# Side-chain swaps in a minibinder for a DUF3052 protein

The target was a bacterial DUF3052 domain-containing protein.

Target sequence: MATGVGATTAGSSGTPLARKLGIQAGSTLWTLGAPEDYDDWLAPMPEGVTRVKQPSATVDVAHVFLVERQDLAHQLKALRGKLRDDAALWISWPKKASKVPTTITEDVIREECLPLGWVDVKVCAVSEVWSGLKLVVRKELRQGTGT

Starting minibinder: NEEDEDRIEEMIYEILSEAYTEIEKYGSRRAKRLVKFAWRELSRYHEGEYASAEEFLEKIRRFYERHLA

The two are predicted to dock like this:
């Protein structure tokens, strides 16, 4: 079936947004600042996805929506201490074309995240307004993951 | 397609993890060039400037081999 208004992909592959974000059956998902339509964009959601209200070691996928660099810097530092080393952290910020004011760019995200041990590995359009960049802990810094 | 994106993500993770380690430990100028090149070419890939994921992956791998491996 063709994706409707809730689908945020460009339609290049028809891949659901949840799949692009790495949300799988049974995943634990945490979000911060997610827009009202976020769940519509994810539909259809994989079975058994758990939504939690706080970041923790139980989270498989975190998705944080931000517009200001200082908030980005704060979250990247805080989440390094709260998420597992193998969790995915998606940062979303407004696209330039959306005309939503922001102090965040892809380069800004790299400047803030890399010294903290994150590395960016994937980019995705989340919606017409929001870009997404996937961060993970750099390979050599991971400890206690899946051993 | 999704399989191509997974392959790209895996290569980016491996290469950039190593490059940033080299930058932090040794201040490697070669690793800095690799990082800059990889993101520039990934942007070009997503803009449609490559015929295939295989062409992109091979270009990144060749650059990695010249500069860090």
């Amino acid at each position: 079936m063709a994706t409707g208004v809730g689908a945020t992909t460009a339609g290049s592959s028809g891949t659901p947004l949840a799949r692009k974000l790495g949300i799988q059956a049974g995943s634990t998902l945490w979000t911060l600042g997610a827009p009202e339509d976020y769940d519509d964009w994810l539909a259809p959601m994989p079975e058994g996805v758990t939504r939690v209200k706080q970041p923790s070691a139980t989270v498989d996928v975190a998705h944080v929506f931000l517009v200001e660099r200082q908030d980005l810097a704060h979250q990247l530092k805080a989440l390094r201490g709260k998420l597992r080393d193998d969790a995915a952290l998606w940062i979303s910020w407004p696209k330039k074309a959306s005309k939503v004011p922001t102090t965040i760019t892809e380069d800004v995200i790299r400047e803030e995240c890399l010294p903290l041990g994150w590395v960016d590995v994937k980019v995705c359009a989340v919606s017409e307004v929001w870009s997404g960049l996937k961060l993970v802990v750099r390979k050599e810094l991971r400890q206690g993951t899946g051993t | 397609n999704e399989e191509d994106e997974d392959r790209i993500e895996e290569m980016i993770y491996e290469i950039l993890s190593e490059a940033y380690t080299e930058i932090e430990k040794y201040g490697s100028r070669r690793a800095k060039r690799l990082v800059k090149f990889a993101w520039r070419e990934l942007s070009r890939y997503h803009e449609g400037e490559y015929a295939s994921a295989e062409e992109f992956l091979e270009k990144i791998r060749r650059f990695y081999e010249r500069h860090l491996a």

All structures and effects on binding described here were computational predictions, not measurements.

## The binder's first helix

With Y13I, predicted binding weakened sharply. The binder's Y13, in its first helix, had rested against target V119, V121, V136, R138, K139 and R142, hydrogen-bonding to R142 and to the backbone of V137 and K139. The isoleucine design could not be placed reliably on the target. A short, branched side chain probably could not replace the ring's broad surface and polar tip.

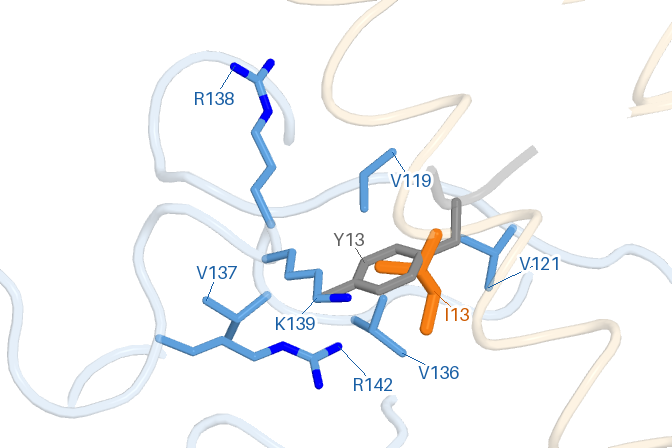
Y13I, with the old side chain in gray, the new one in orange and target residues, including V121, V137 and K139, in blue. Dashes in these pictures mark polar contacts in a single prediction; the text counts only contacts that most of the models share.

The binder with E2T+Y20Q was a weaker predicted hit than the starting design. Near the binder's N terminus, T2 gave up the glutamate's contact with target T15 and hydrogen-bonded to R19. Farther along the helix, Q20 still lay against target L114 and R138 but lost the tyrosine's contact with V119. Reduced nonpolar cover may have mattered, though either swap could have been responsible.

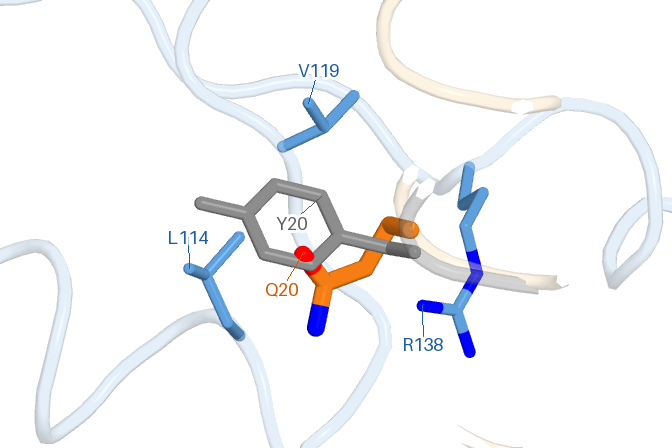
Y20Q beside target L114, V119 and R138.

The I12M+A38V variant was predicted to leave the binder better able to bind the target. The binder's I12 had sat against target V121, whereas M12 only grazed it. Position 38, in the second helix, made no lasting target contact as alanine or valine. These contacts did not explain the gain, and neither swap could be credited alone. Both were carried forward in the best design so far.

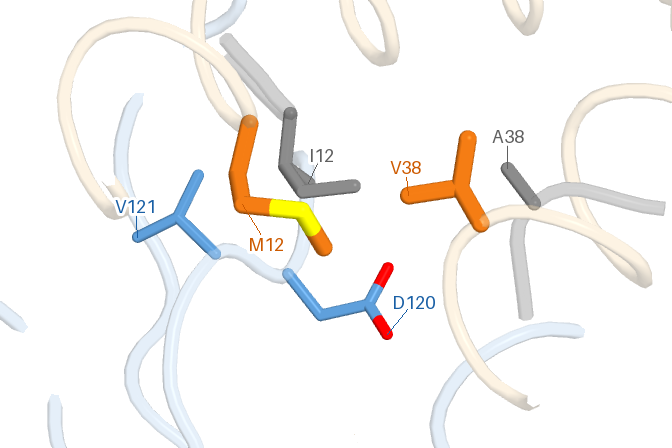
I12M+A38V, shown with target D120 and V121.

## Around the target's strand at D120 and V121

With W39Y, modelled binding fell below that of the best design so far. The tryptophan, on the binder's second helix, had covered target R110, D120 and V121. Tyrosine hydrogen-bonded to R110 and D120 but no longer reached V121, and a salt bridge between binder D6 and target R19 disappeared. The new hydrogen bonds apparently did not make up for the smaller ring.

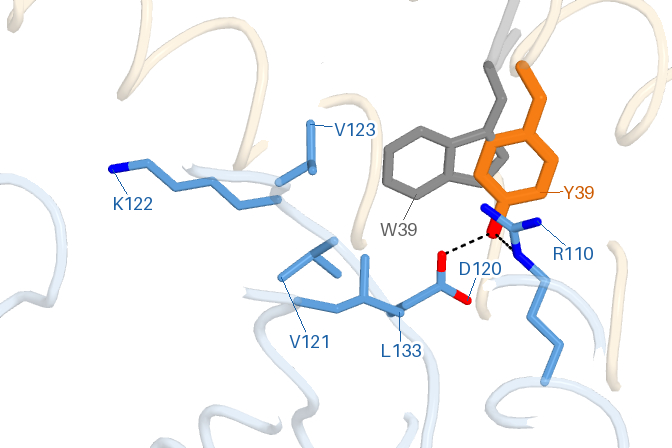
W39Y among target residues including R110, D120 and V121.

The binder with E2Q+L16R was a far weaker predicted hit than the best design so far. Its Q2 kept contact with target R19 but left T15. Its L16 had made a hydrophobic contact with target V119, whereas arginine formed a salt bridge with D120 and a hydrogen bond to that residue's backbone, while approaching the positive R110. Binder W39 lost contact with D120, and binder D6 lost its bridge. Charge repulsion and disturbed packing plausibly outweighed the new bonds, although the swaps were not separated.

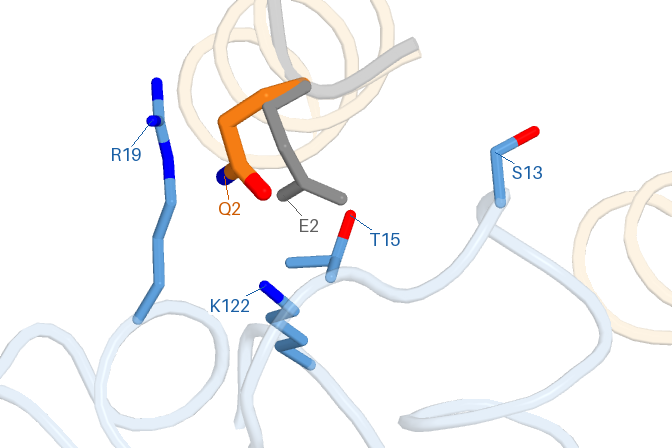
E2Q near target T15, R19 and K122.

The E9D variant was expected to be much less able to bind. The binder's E9, in the first helix, had lain against target V121 and paired with K134. Aspartate, equally charged but one methylene shorter, left these residues and paired with target K122. Elsewhere, binder E2 left target T15 and replaced D6 as the partner of target R19, while binder W39 lost target R110. The result suggested that a negative charge at position 9 needed enough reach to meet K134.

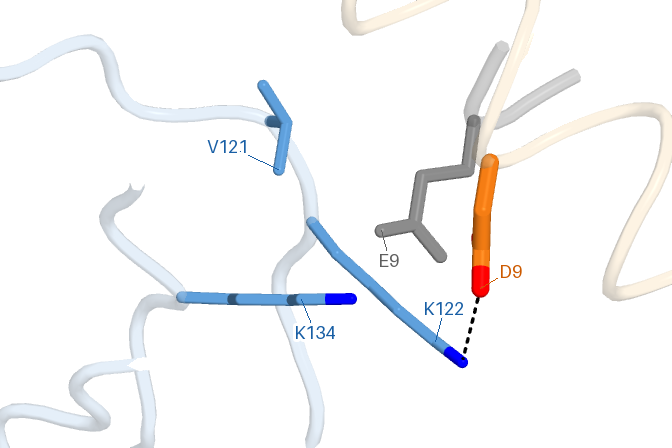
E9D with target V121, K122 and K134.

With E9Q+M12L, predicted binding weakened. The binder's Q9 still reached target V121 and K134, but offered the lysine a hydrogen bond in place of a salt bridge. L12, like methionine, only brushed V121. Binder K25 gained a salt bridge to target E140, and the D6 bridge was lost. Neutralizing position 9 was a likely cost, though leucine may have contributed.

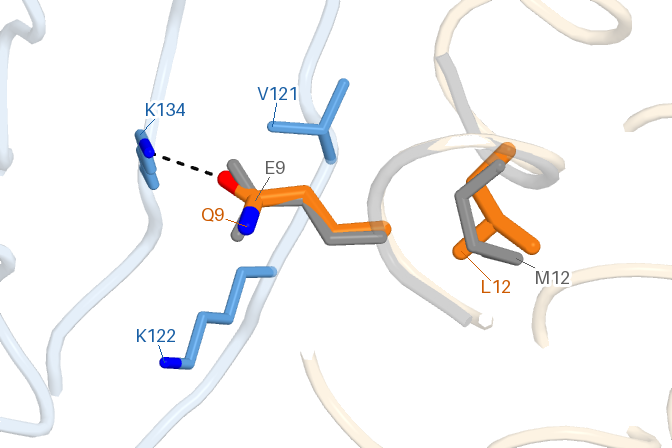
E9Q+M12L facing target V121, K122 and K134.

## The target surface from K134 to R142

The binder with Y13W was a comparable hit to the best design so far in the prediction. Tryptophan retained contact with target V121, V136 and K139 and the hydrogen bond to the V137 backbone. It lost V119, R138 and the tyrosine's other hydrogen bonds, but leaned on R142, while binder M12 settled against V121. A large aromatic donor thus seemed an adequate substitute. The binder's D6 bridge vanished here too, suggesting that its loss alone need not be costly. Tyrosine was kept.

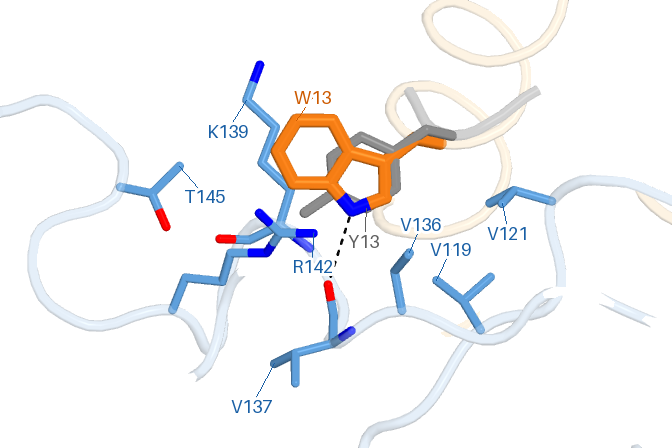
Y13W against target residues including V136, V137, K139 and R142.

The Y13G variant was predicted to leave the binder far less able to bind. With no side chain, position 13 lost the tyrosine's whole network and made only a glancing contact with target V121. Binder S17 also lost its hydrogen bond to the target's K139 backbone. Closer contact between binder M12 and V121 evidently could not compensate, and glycine may also have loosened the helix.

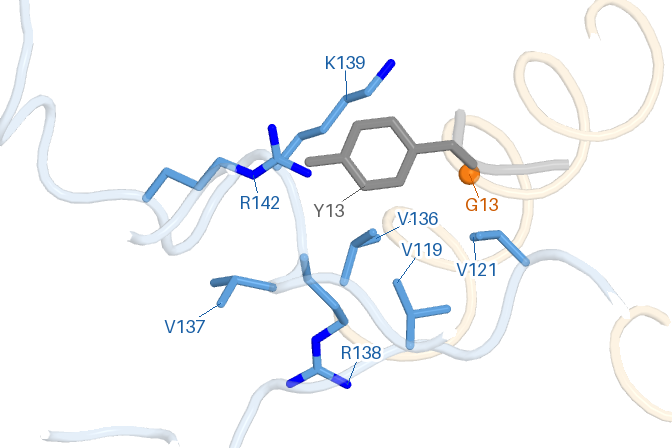
Y13G with target residues including V119, V121, V136 and K139.

With E9N, computed binding dropped steeply. Asparagine only skimmed target V121, K122 and K134, where the binder's glutamate had held close to V121 and formed a salt bridge with K134. This swap removed both length and charge, reinforcing the inference from the aspartate and glutamine designs that the position benefited from each.

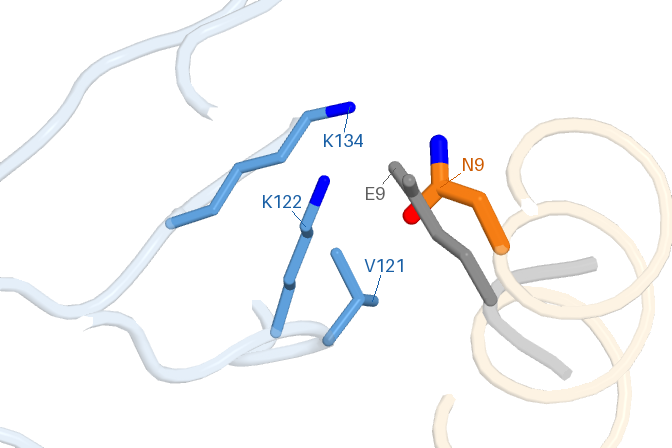
E9N near target V121, K122 and K134.

## The aromatic contacts and their polar flanks

The binder with E2L+W39V was a much weaker predicted hit than the best design so far. Its L2 touched target T15 but not R19, and V39 retained target R110 while losing D120 and V121. Added contacts from binder M12 to target V121 and binder H46 to target V123 did not rescue the design. Removing the broad indole ring was the likelier cause, given W39Y, but this pair did not isolate it.

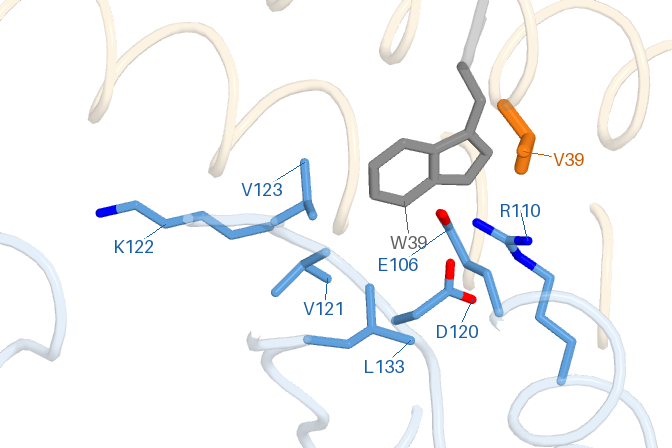
W39V opposite target residues including R110, D120, V121 and V123.

The M12Q+Y13H variant was expected to be less able to bind. The binder's Q12 lay against target V121 and hydrogen-bonded to the D120 backbone. H13 preserved the bond to the target's V137 backbone and contact with V121, V136 and K139, but lost V119, R138 and the other hydrogen bonds. Binder E10 gained a salt bridge to target K139 as D6 lost its own. Histidine seemed only a partial stand-in for tyrosine, although the polar Q12 could also have carried a cost.

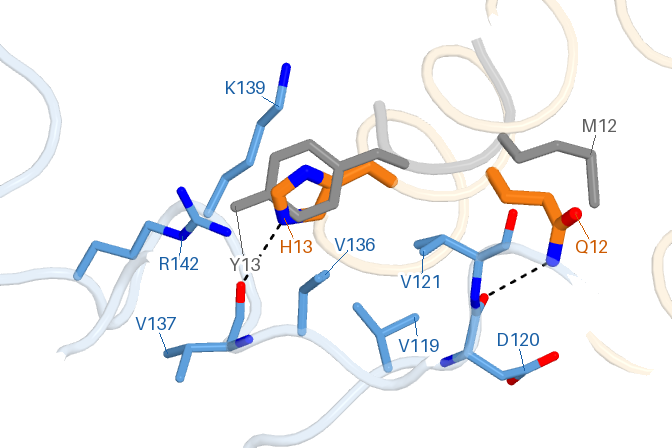
M12Q+Y13H with target residues including D120, V121, V137 and K139.

With E2D+E24D, which shortened acids at opposite ends of the binder's first helix, predicted binding weakened. D2 stayed against target T15 and R19, adding a hydrogen bond to the former and a salt bridge to the latter, while binder D6 lost its bridge to R19. D24 preserved the glutamate's pairing with target R138. The contacts offered no clear reason for the decline.

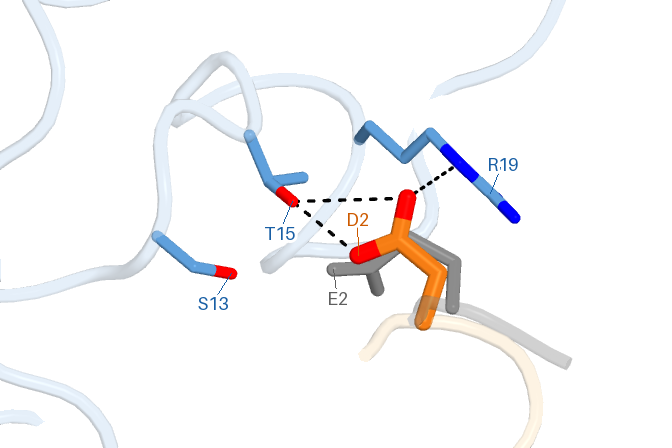
E2D beside target S13, T15 and R19.

The binder with M12F was a stronger predicted hit than the best design so far. Where methionine had only grazed target V121, phenylalanine rested against it. A rigid, nonpolar ring plausibly covered the valine more effectively. Contact alone was probably not the whole explanation, since isoleucine and glutamine had also reached V121. F12 was carried forward alongside V38.

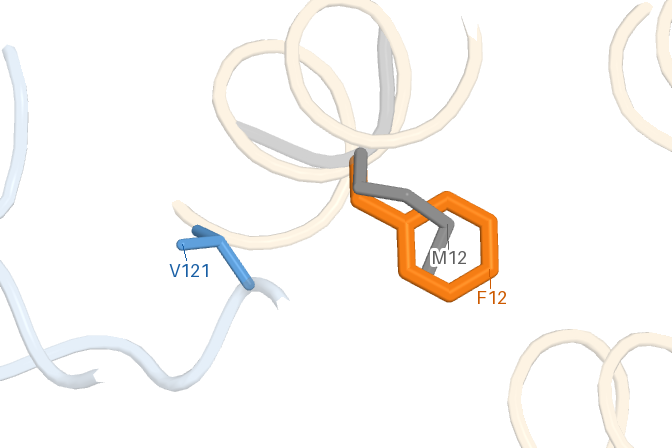
M12F next to target V121.

The E9Y+Y13D variant was predicted to be far less able to bind than the F12 design. The binder's Y9 kept contact with target V121, K122 and K134, but exchanged the K134 salt bridge for a hydrogen bond. D13 retained only an interaction with target R142, now a salt bridge, and binder E14 no longer lay against target K139. The loss of the ring at position 13 probably hurt, as it had before, though its share could not be separated.

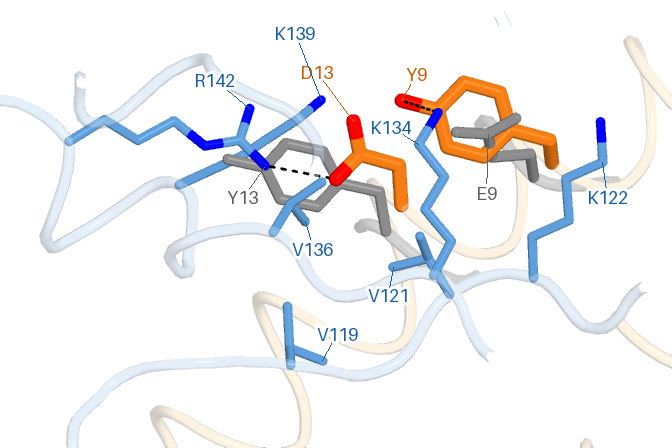
E9Y+Y13D among target residues including V121, K134, K139 and R142.

With W39F, modelled binding weakened greatly. In the best design so far, binder W39 had spread across target R110 and the strand from D120 to V123, hydrogen-bonding to D120. Phenylalanine touched only R110 and D120 and had no donor for that bond, and the binder's D6 bridge was lost again. Together with the milder decline for tyrosine in an earlier background, this suggested that both ring size and hydrogen bonding mattered.

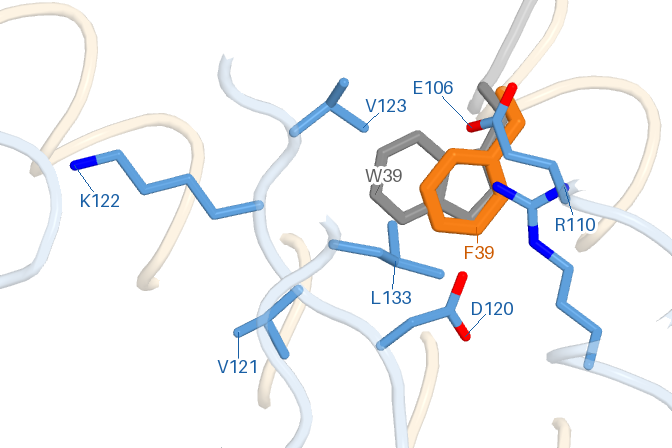
W39F with target residues including R110, D120, K122 and V123.

## The interface as a whole

The best design overall differed from the start by I12F+A38V and was predicted to bind far better, with a confidently modelled interface.

Final sequence: NEEDEDRIEEMFYEILSEAYTEIEKYGSRRAKRLVKFVWRELSRYHEGEYASAEEFLEKIRRFYERHLA

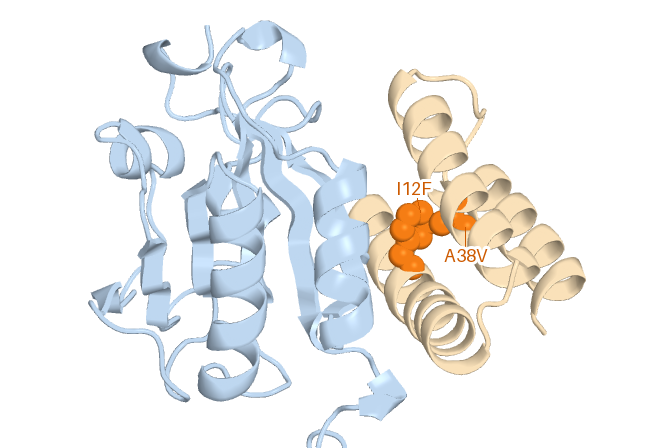
The final complex, with the target in pale blue, the binder in pale orange and the changed side chains, F12 and V38, as orange spheres.

The predictions favored an interface carried by binder positions 9, 13 and 39, gathered around target V121. Position 13 called for a large aromatic side chain able to hydrogen-bond to the target backbone, with tyrosine and tryptophan faring about equally. Position 39 favored tryptophan, spanning target R110 and the D120 strand. Position 9 favored glutamate, with the length and charge to pair with target K134. Phenylalanine at position 12 added nonpolar contact with V121, while the contribution of V38 remained unresolved.

Around this center, the favored design kept L16 and Y20 near target V119 and glutamates at positions 2 and 24, although these were tested only in paired swaps. The predictions argued against small or nonaromatic residues at 13, smaller side chains at 39, shorter or neutral ones at 9 and, more tentatively, a positive charge near target R110. New hydrogen bonds and salt bridges did not improve predicted binding in designs that also gave up aromatic or hydrophobic contact.